User: The target is an IclR family DNA-binding transcriptional regulator from Nocardioides.

Target sequence: MTATAVPDEMLPTMLGRATLILDAFEEPERRLTLGQVAVHTGLPRSTAHRILDQLVGLDWLAHTDRGYVLGRRGRTWGRPGQTRVDLQEVAAPELARLATCGGVVHLGLLDGADVVLLDGRGDGAGRVGSRRRAERSALGRAALATLTPEEVDDRVGGVDLARLYADLHRARRTQLVRGELGGGLVAIASPVASGAALELVVPAGRADRLGPLARAAACRVREALGA

Starting minibinder: SSEEEDAAEQRRLYPKVLAWISLVGDDEMERDFREMMKDVENLGEFLDGLREFYERNKDKLRNAGSRPASDFLEWLEDFFRELDQ

Advisor: All structures and binding effects here are predictions from scoring modelled interfaces, not measurements.

User: The first step is Trp20Ser + Arg34His + Asp71Gln. The binder's Trp20 rests on the target's Thr148 and Pro149, while Arg34 grazes His169 and Asp71 grazes Thr148. What happens?

Advisor: It scores far below the start, which remains the baseline, and no reliable pose emerges. Losing the large ring against Pro149 is a plausible cause, though the swaps aren't separated.

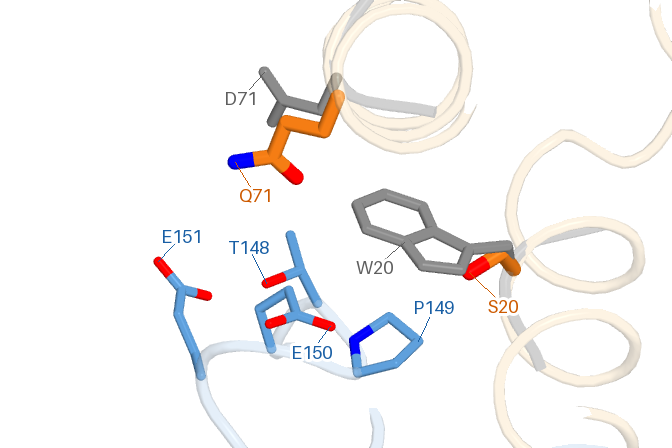
Asp71Gln and Trp20Ser near Thr148, Pro149 and Glu150, with old side chains gray, new ones orange and target residues blue. Each close-up shows one of several predicted models, with close polar atoms joined by dashes; some don't hold up in repeat predictions, and the text doesn't count them.

User: What about Ala19Tyr + Trp20Tyr + Phe72Met? Ala19 touches the target's Tyr165, Trp20 covers Thr148 and Pro149, and Phe72 makes no lasting contact.

Advisor: This ranks far better and becomes the baseline. In a shifted pose, the binder's Tyr19 hydrogen-bonds to the target backbone at Leu144, Ala145 and Leu147, and nestles against Ala145, Leu147, Pro149, Tyr165, Leu168, His169 and Arg172. Tyr20 keeps tryptophan's packing and adds a hydrogen bond to Glu150, while Met72 stays off the target. Filling a pocket with a ring and a polar tip probably helps, but no swap is tested alone.

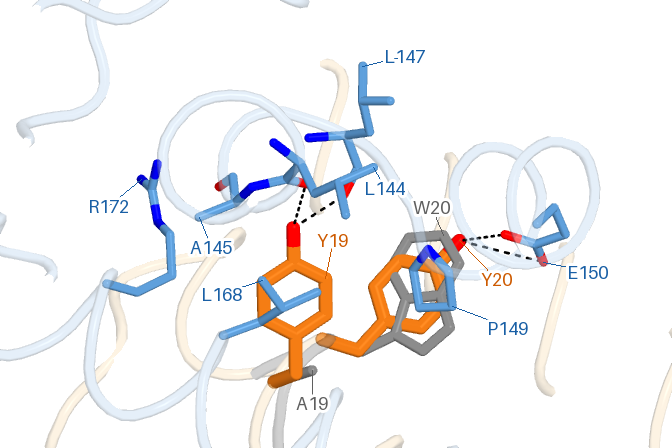
Ala19Tyr and Trp20Tyr with the target's Leu144, Ala145, Leu147, Pro149 and Glu150.

User: How does Ser22Tyr + Arg34Asn + Glu74Tyr fare? Ser22 sits against the target's Arg172, Arg34 brushes His169, and Glu74 has no steady partner.

Advisor: It ranks far worse, with no trustworthy pose, so the baseline stays. Tyrosine may be too bulky at position 22, though either accompanying swap could contribute.

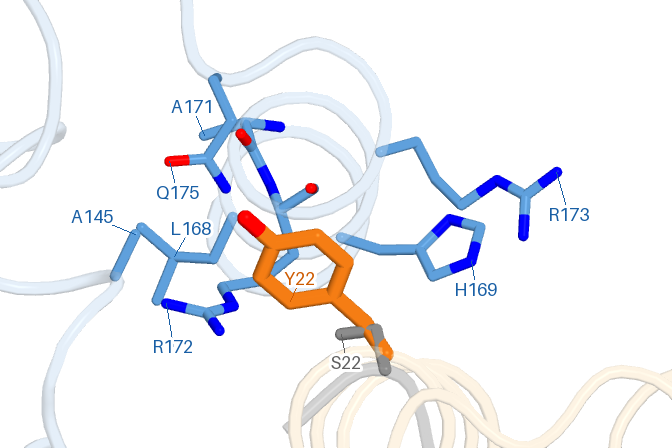
Ser22Tyr near the target's His169, Arg172 and Arg173.

User: And Asn63Arg + Arg67Ile + Phe80Leu? Only Arg67 engages the target, packing on Val69 and hydrogen-bonding to Leu70's backbone, close to the like-charged Arg75.

Advisor: The score is about level, and the swaps aren't kept. None of the new side chains holds a contact, suggesting that Arg67's interactions are dispensable or offset by repulsion.

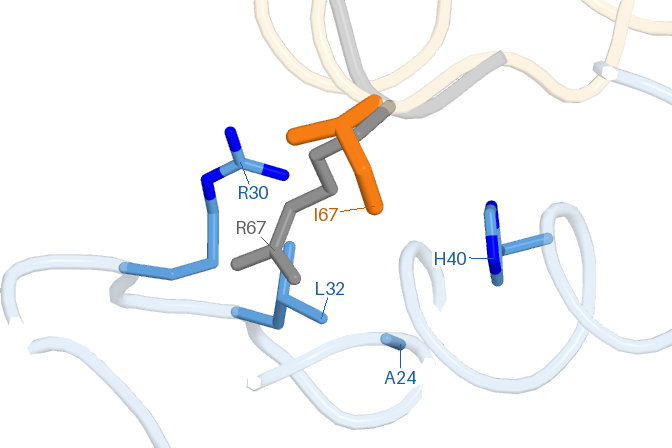
Arg67Ile with the target's Ala24, Arg30, Leu32 and His40.

User: What does Pro15Asn + Glu35Arg do? Pro15 lies against the target's Ala162, Tyr165 and Ala166, and Glu35 has no regular contact.

Advisor: The pair is predicted to bind much more weakly and is dropped. The binder sits differently, with Asn15 touching only Tyr165 and Arg35 unengaged. Either the lost packing or the charge reversal could be responsible.

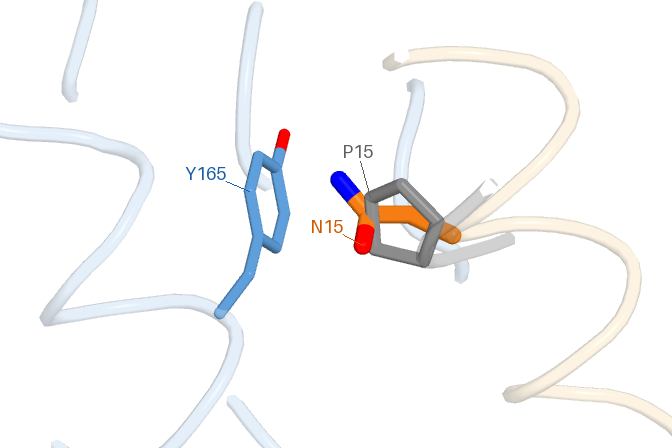
Pro15Asn beside the target's Tyr165.

User: Take Arg12Val + Leu23Asp. Arg12 leans on the target's Leu161, and Leu23 on Arg172. How does that compare?

Advisor: It falls far below the baseline, which stands. Val12 touches Leu161 and Ala162, and Asp23 forms a salt bridge with Arg172. However, the binder's Tyr19 loses packing on Ala145 and Leu147, and Tyr20 leaves Thr148. The new charge pair apparently cannot make up for that loosening.

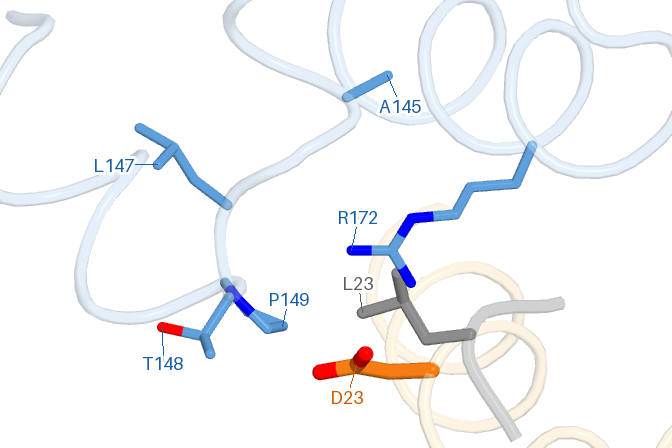
Leu23Asp with the target's Leu147, Thr148 and Arg172.

User: What about Asn63Ile, where the asparagine has no stable target contact?

Advisor: The ranking is essentially unchanged, so asparagine stays. Isoleucine finds no partner either, as expected for a position outside the interface.

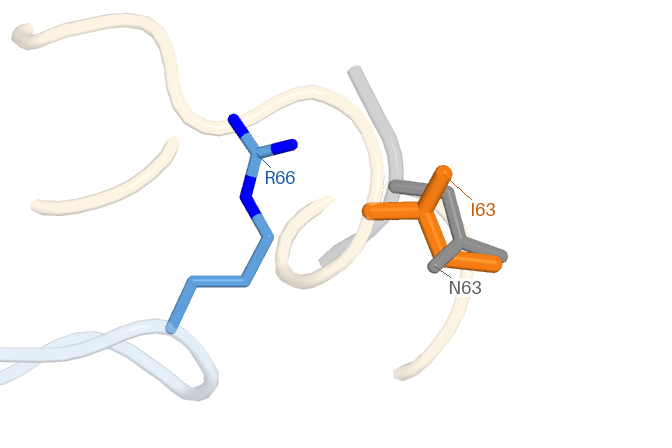
Asn63Ile near the target's Arg66.

User: And Arg62Ala + Gly65Asp? The binder's Arg62 skims the target's Asp65, while its Gly65 skims the target's Arg31 and Arg66.

Advisor: It scores about the same and isn't adopted. The pose shifts, and neither replacement holds on to the target, so those glancing contacts probably matter little.

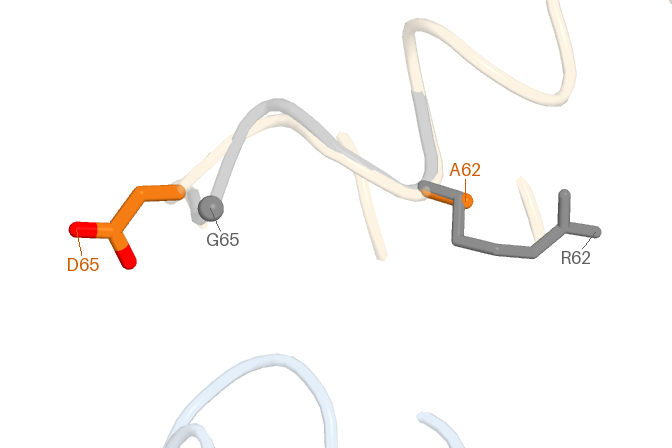
The binder's Arg62Ala and Gly65Asp, with no target residue close enough to draw.

User: How about Arg11Ile + Leu18Asn? Arg11 only just reaches the target's Ala162, and Leu18 packs against His169.

Advisor: This step ranks far worse, leaving the baseline in place. Both replacements keep those partners, while the binder's Arg12 loses Leu161. Asparagine may cover the histidine ring less well than leucine, but the contacts don't explain so large a drop.

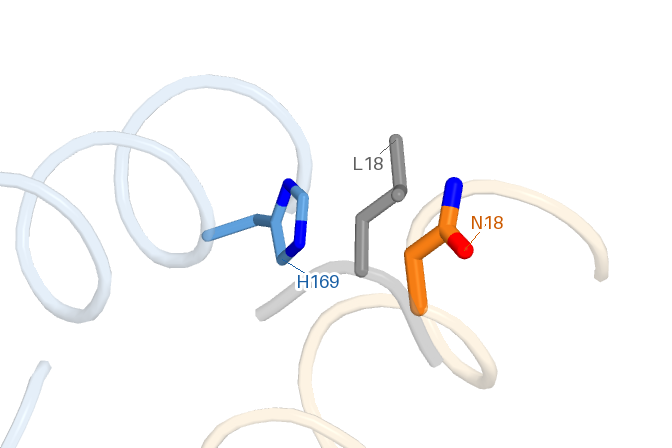
Leu18Asn beside the target's His169.

User: What happens with Arg11Glu + Asp71Ala? Arg11 grazes the target's Ala162, and Asp71 rests on Thr148.

Advisor: The pair scores above the baseline and replaces it. Glu11 and Ala71 touch those partners only lightly. The binder's Lys16 switches its salt bridge from Asp153 to Glu150, and Arg12 leaves Leu161. Removing Asp71's charge near the target's acidic Glu150 might help, but neither swap can be credited individually.

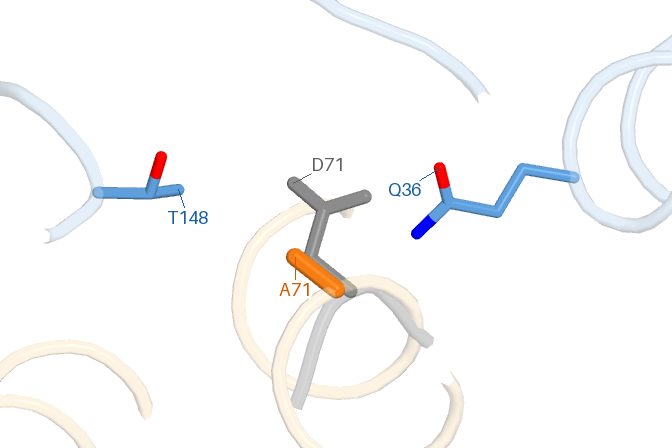
Asp71Ala near the target's Gln36 and Thr148.

User: Now Tyr19Phe + Ser22Asn. Tyr19 fills its pocket and bonds to the target backbone at Leu144, Ala145 and Leu147, while Ser22 touches Arg172. What is the prediction?

Advisor: Much weaker predicted binding, so both are set aside. Phe19 retains much of the packing but, lacking a hydroxyl, loses the backbone hydrogen bonds. Asn22 gains hydrogen bonds to Arg172, while the binder's Tyr20 and Glu30 lose theirs to Glu150 and His169. The hydroxyl looks important, although Asn22 may share the blame.

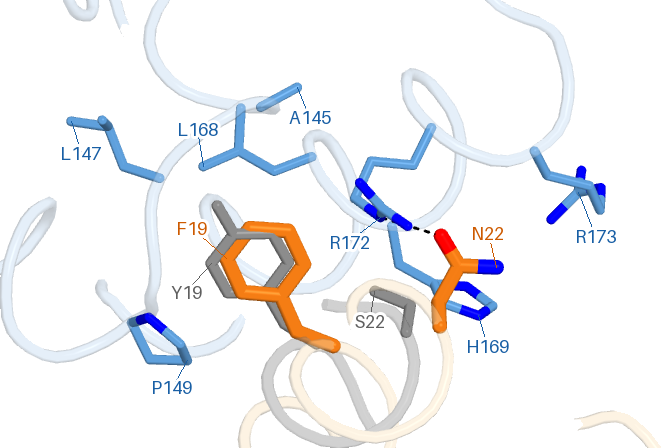
Tyr19Phe and Ser22Asn with the target's Ala145, Leu147, His169 and Arg172.

User: What about Leu23Pro, replacing the leucine against the target's Arg172?

Advisor: It scores far below the baseline and yields no dependable pose, so leucine stays. Proline offers less reach and lacks a backbone amide hydrogen, so it may also distort the binder's first helix.

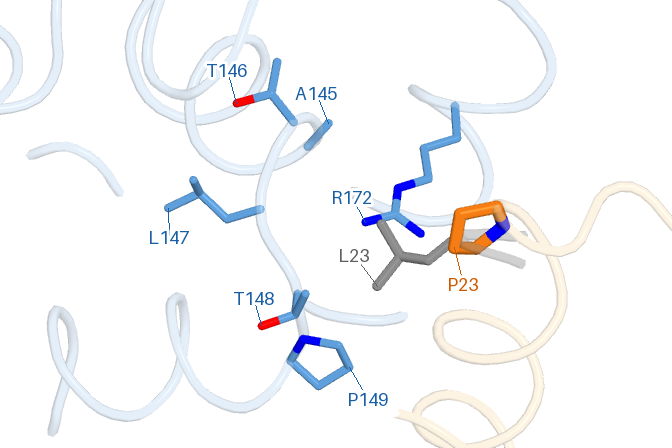
Leu23Pro near the target's Thr148, Pro149 and Arg172.

User: And Glu11Arg + Pro15Asn + Ser70Ala? Glu11 brushes the target's Ala162, Pro15 contacts Ala162, Tyr165 and Ala166, and Ser70 has no steady partner.

Advisor: The combination ranks far worse and isn't carried forward. The pose shifts, Arg11 and Ala70 hold no contacts, and Asn15 touches only Tyr165. The binder's Tyr19 loses its hydrogen bonds to Leu144 and Ala145, a likely cost that can't be traced to one swap.

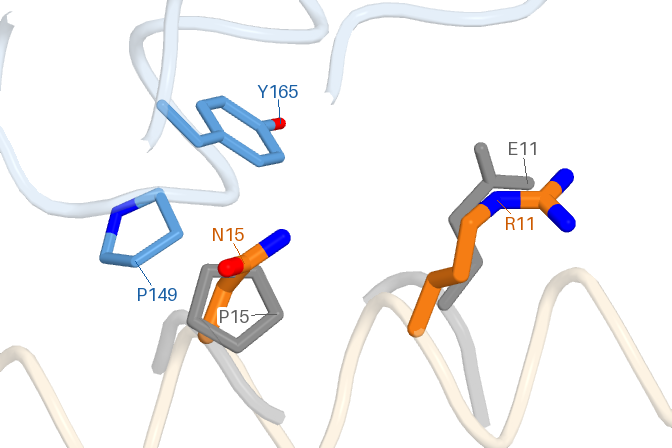
Pro15Asn and Glu11Arg near the target's Pro149 and Tyr165.

User: How does Pro15Asn do alone, with proline again starting against the target's Ala162, Tyr165 and Ala166?

Advisor: It is predicted to bind more tightly and becomes the baseline. Asn15 hydrogen-bonds to Ala162's backbone, which proline's side chain cannot do, and packs on Tyr165 and Ala166. The binder's Glu11 settles onto Ala162, and Arg12 onto Leu161 and Tyr165. The benefit seems to depend on context, since both earlier variants with Asn15 carry other swaps, sit differently and lack this bond.

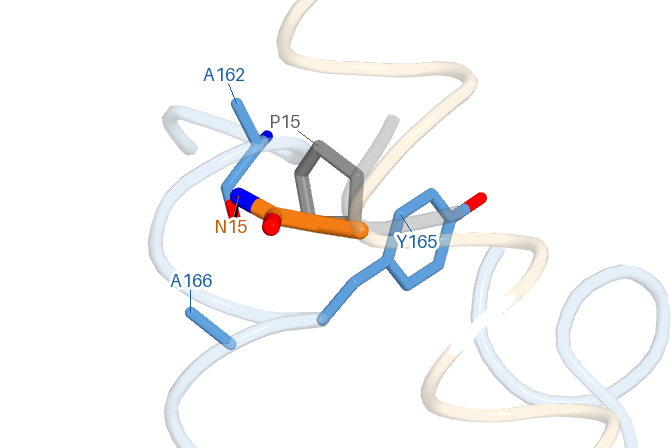
Pro15Asn with the target's Ala162, Tyr165 and Ala166.

User: What does Leu23Ala do to the position that packs on the target's Arg172?

Advisor: It ranks far worse, and the baseline holds. Ala23 still touches Arg172, but the binder's Tyr20 loses Thr148, as it does in the Asp23 variant. Alanine suits helices, so the likely problem is losing leucine's nonpolar bulk, which may support the neighboring contacts.

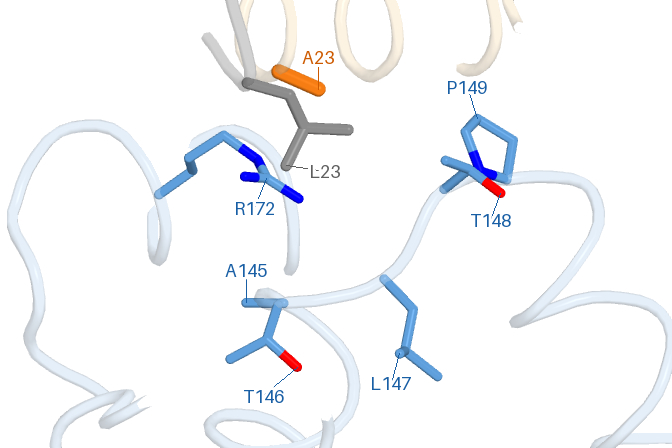
Leu23Ala near the target's Leu147, Thr148 and Arg172.

User: Which design is best overall?

Advisor: The one carrying Arg11Glu + Pro15Asn + Ala19Tyr + Trp20Tyr + Asp71Ala + Phe72Met. It scores far above the start, with a confidently predicted interface.

Its sequence: SSEEEDAAEQERLYNKVLYYISLVGDDEMERDFREMMKDVENLGEFLDGLREFYERNKDKLRNAGSRPASAMLEWLEDFFRELDQ

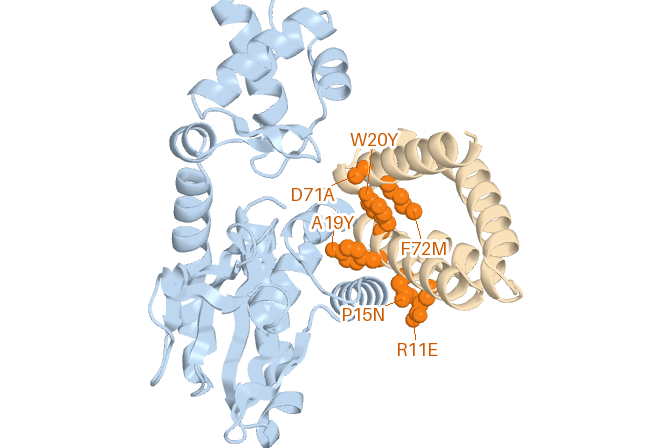
The final complex, with the target pale blue, the binder pale orange and side chains that differ from the start as orange spheres.

User: What does this target want from a binder?

Advisor: The predictions favor a helix centered on Tyr19, its ring between the target's Pro149, Tyr165, Leu168 and Arg172 and its hydroxyl reaching the backbone of Leu144, Ala145 and Leu147. They also favor an aromatic at binder position 20 over Thr148 and Pro149, leucine at 23 against Arg172, and asparagine at 15 where it can bond to Ala162's backbone. Serine at 22 and leucine at 18 look worth keeping, though their replacements appear only in combinations.

Around that core, the model pairs the binder's Lys16 with the target's Glu150, and its Asp27 and Glu30 with Arg173, although no swap tests these directly. Binder positions 62, 63, 65, 67 and 80 seem tolerant. The predictions argue against shrinking Leu23, putting proline or a charge there, removing Tyr19's hydroxyl, or adding a polar contact at the expense of Tyr19's fit.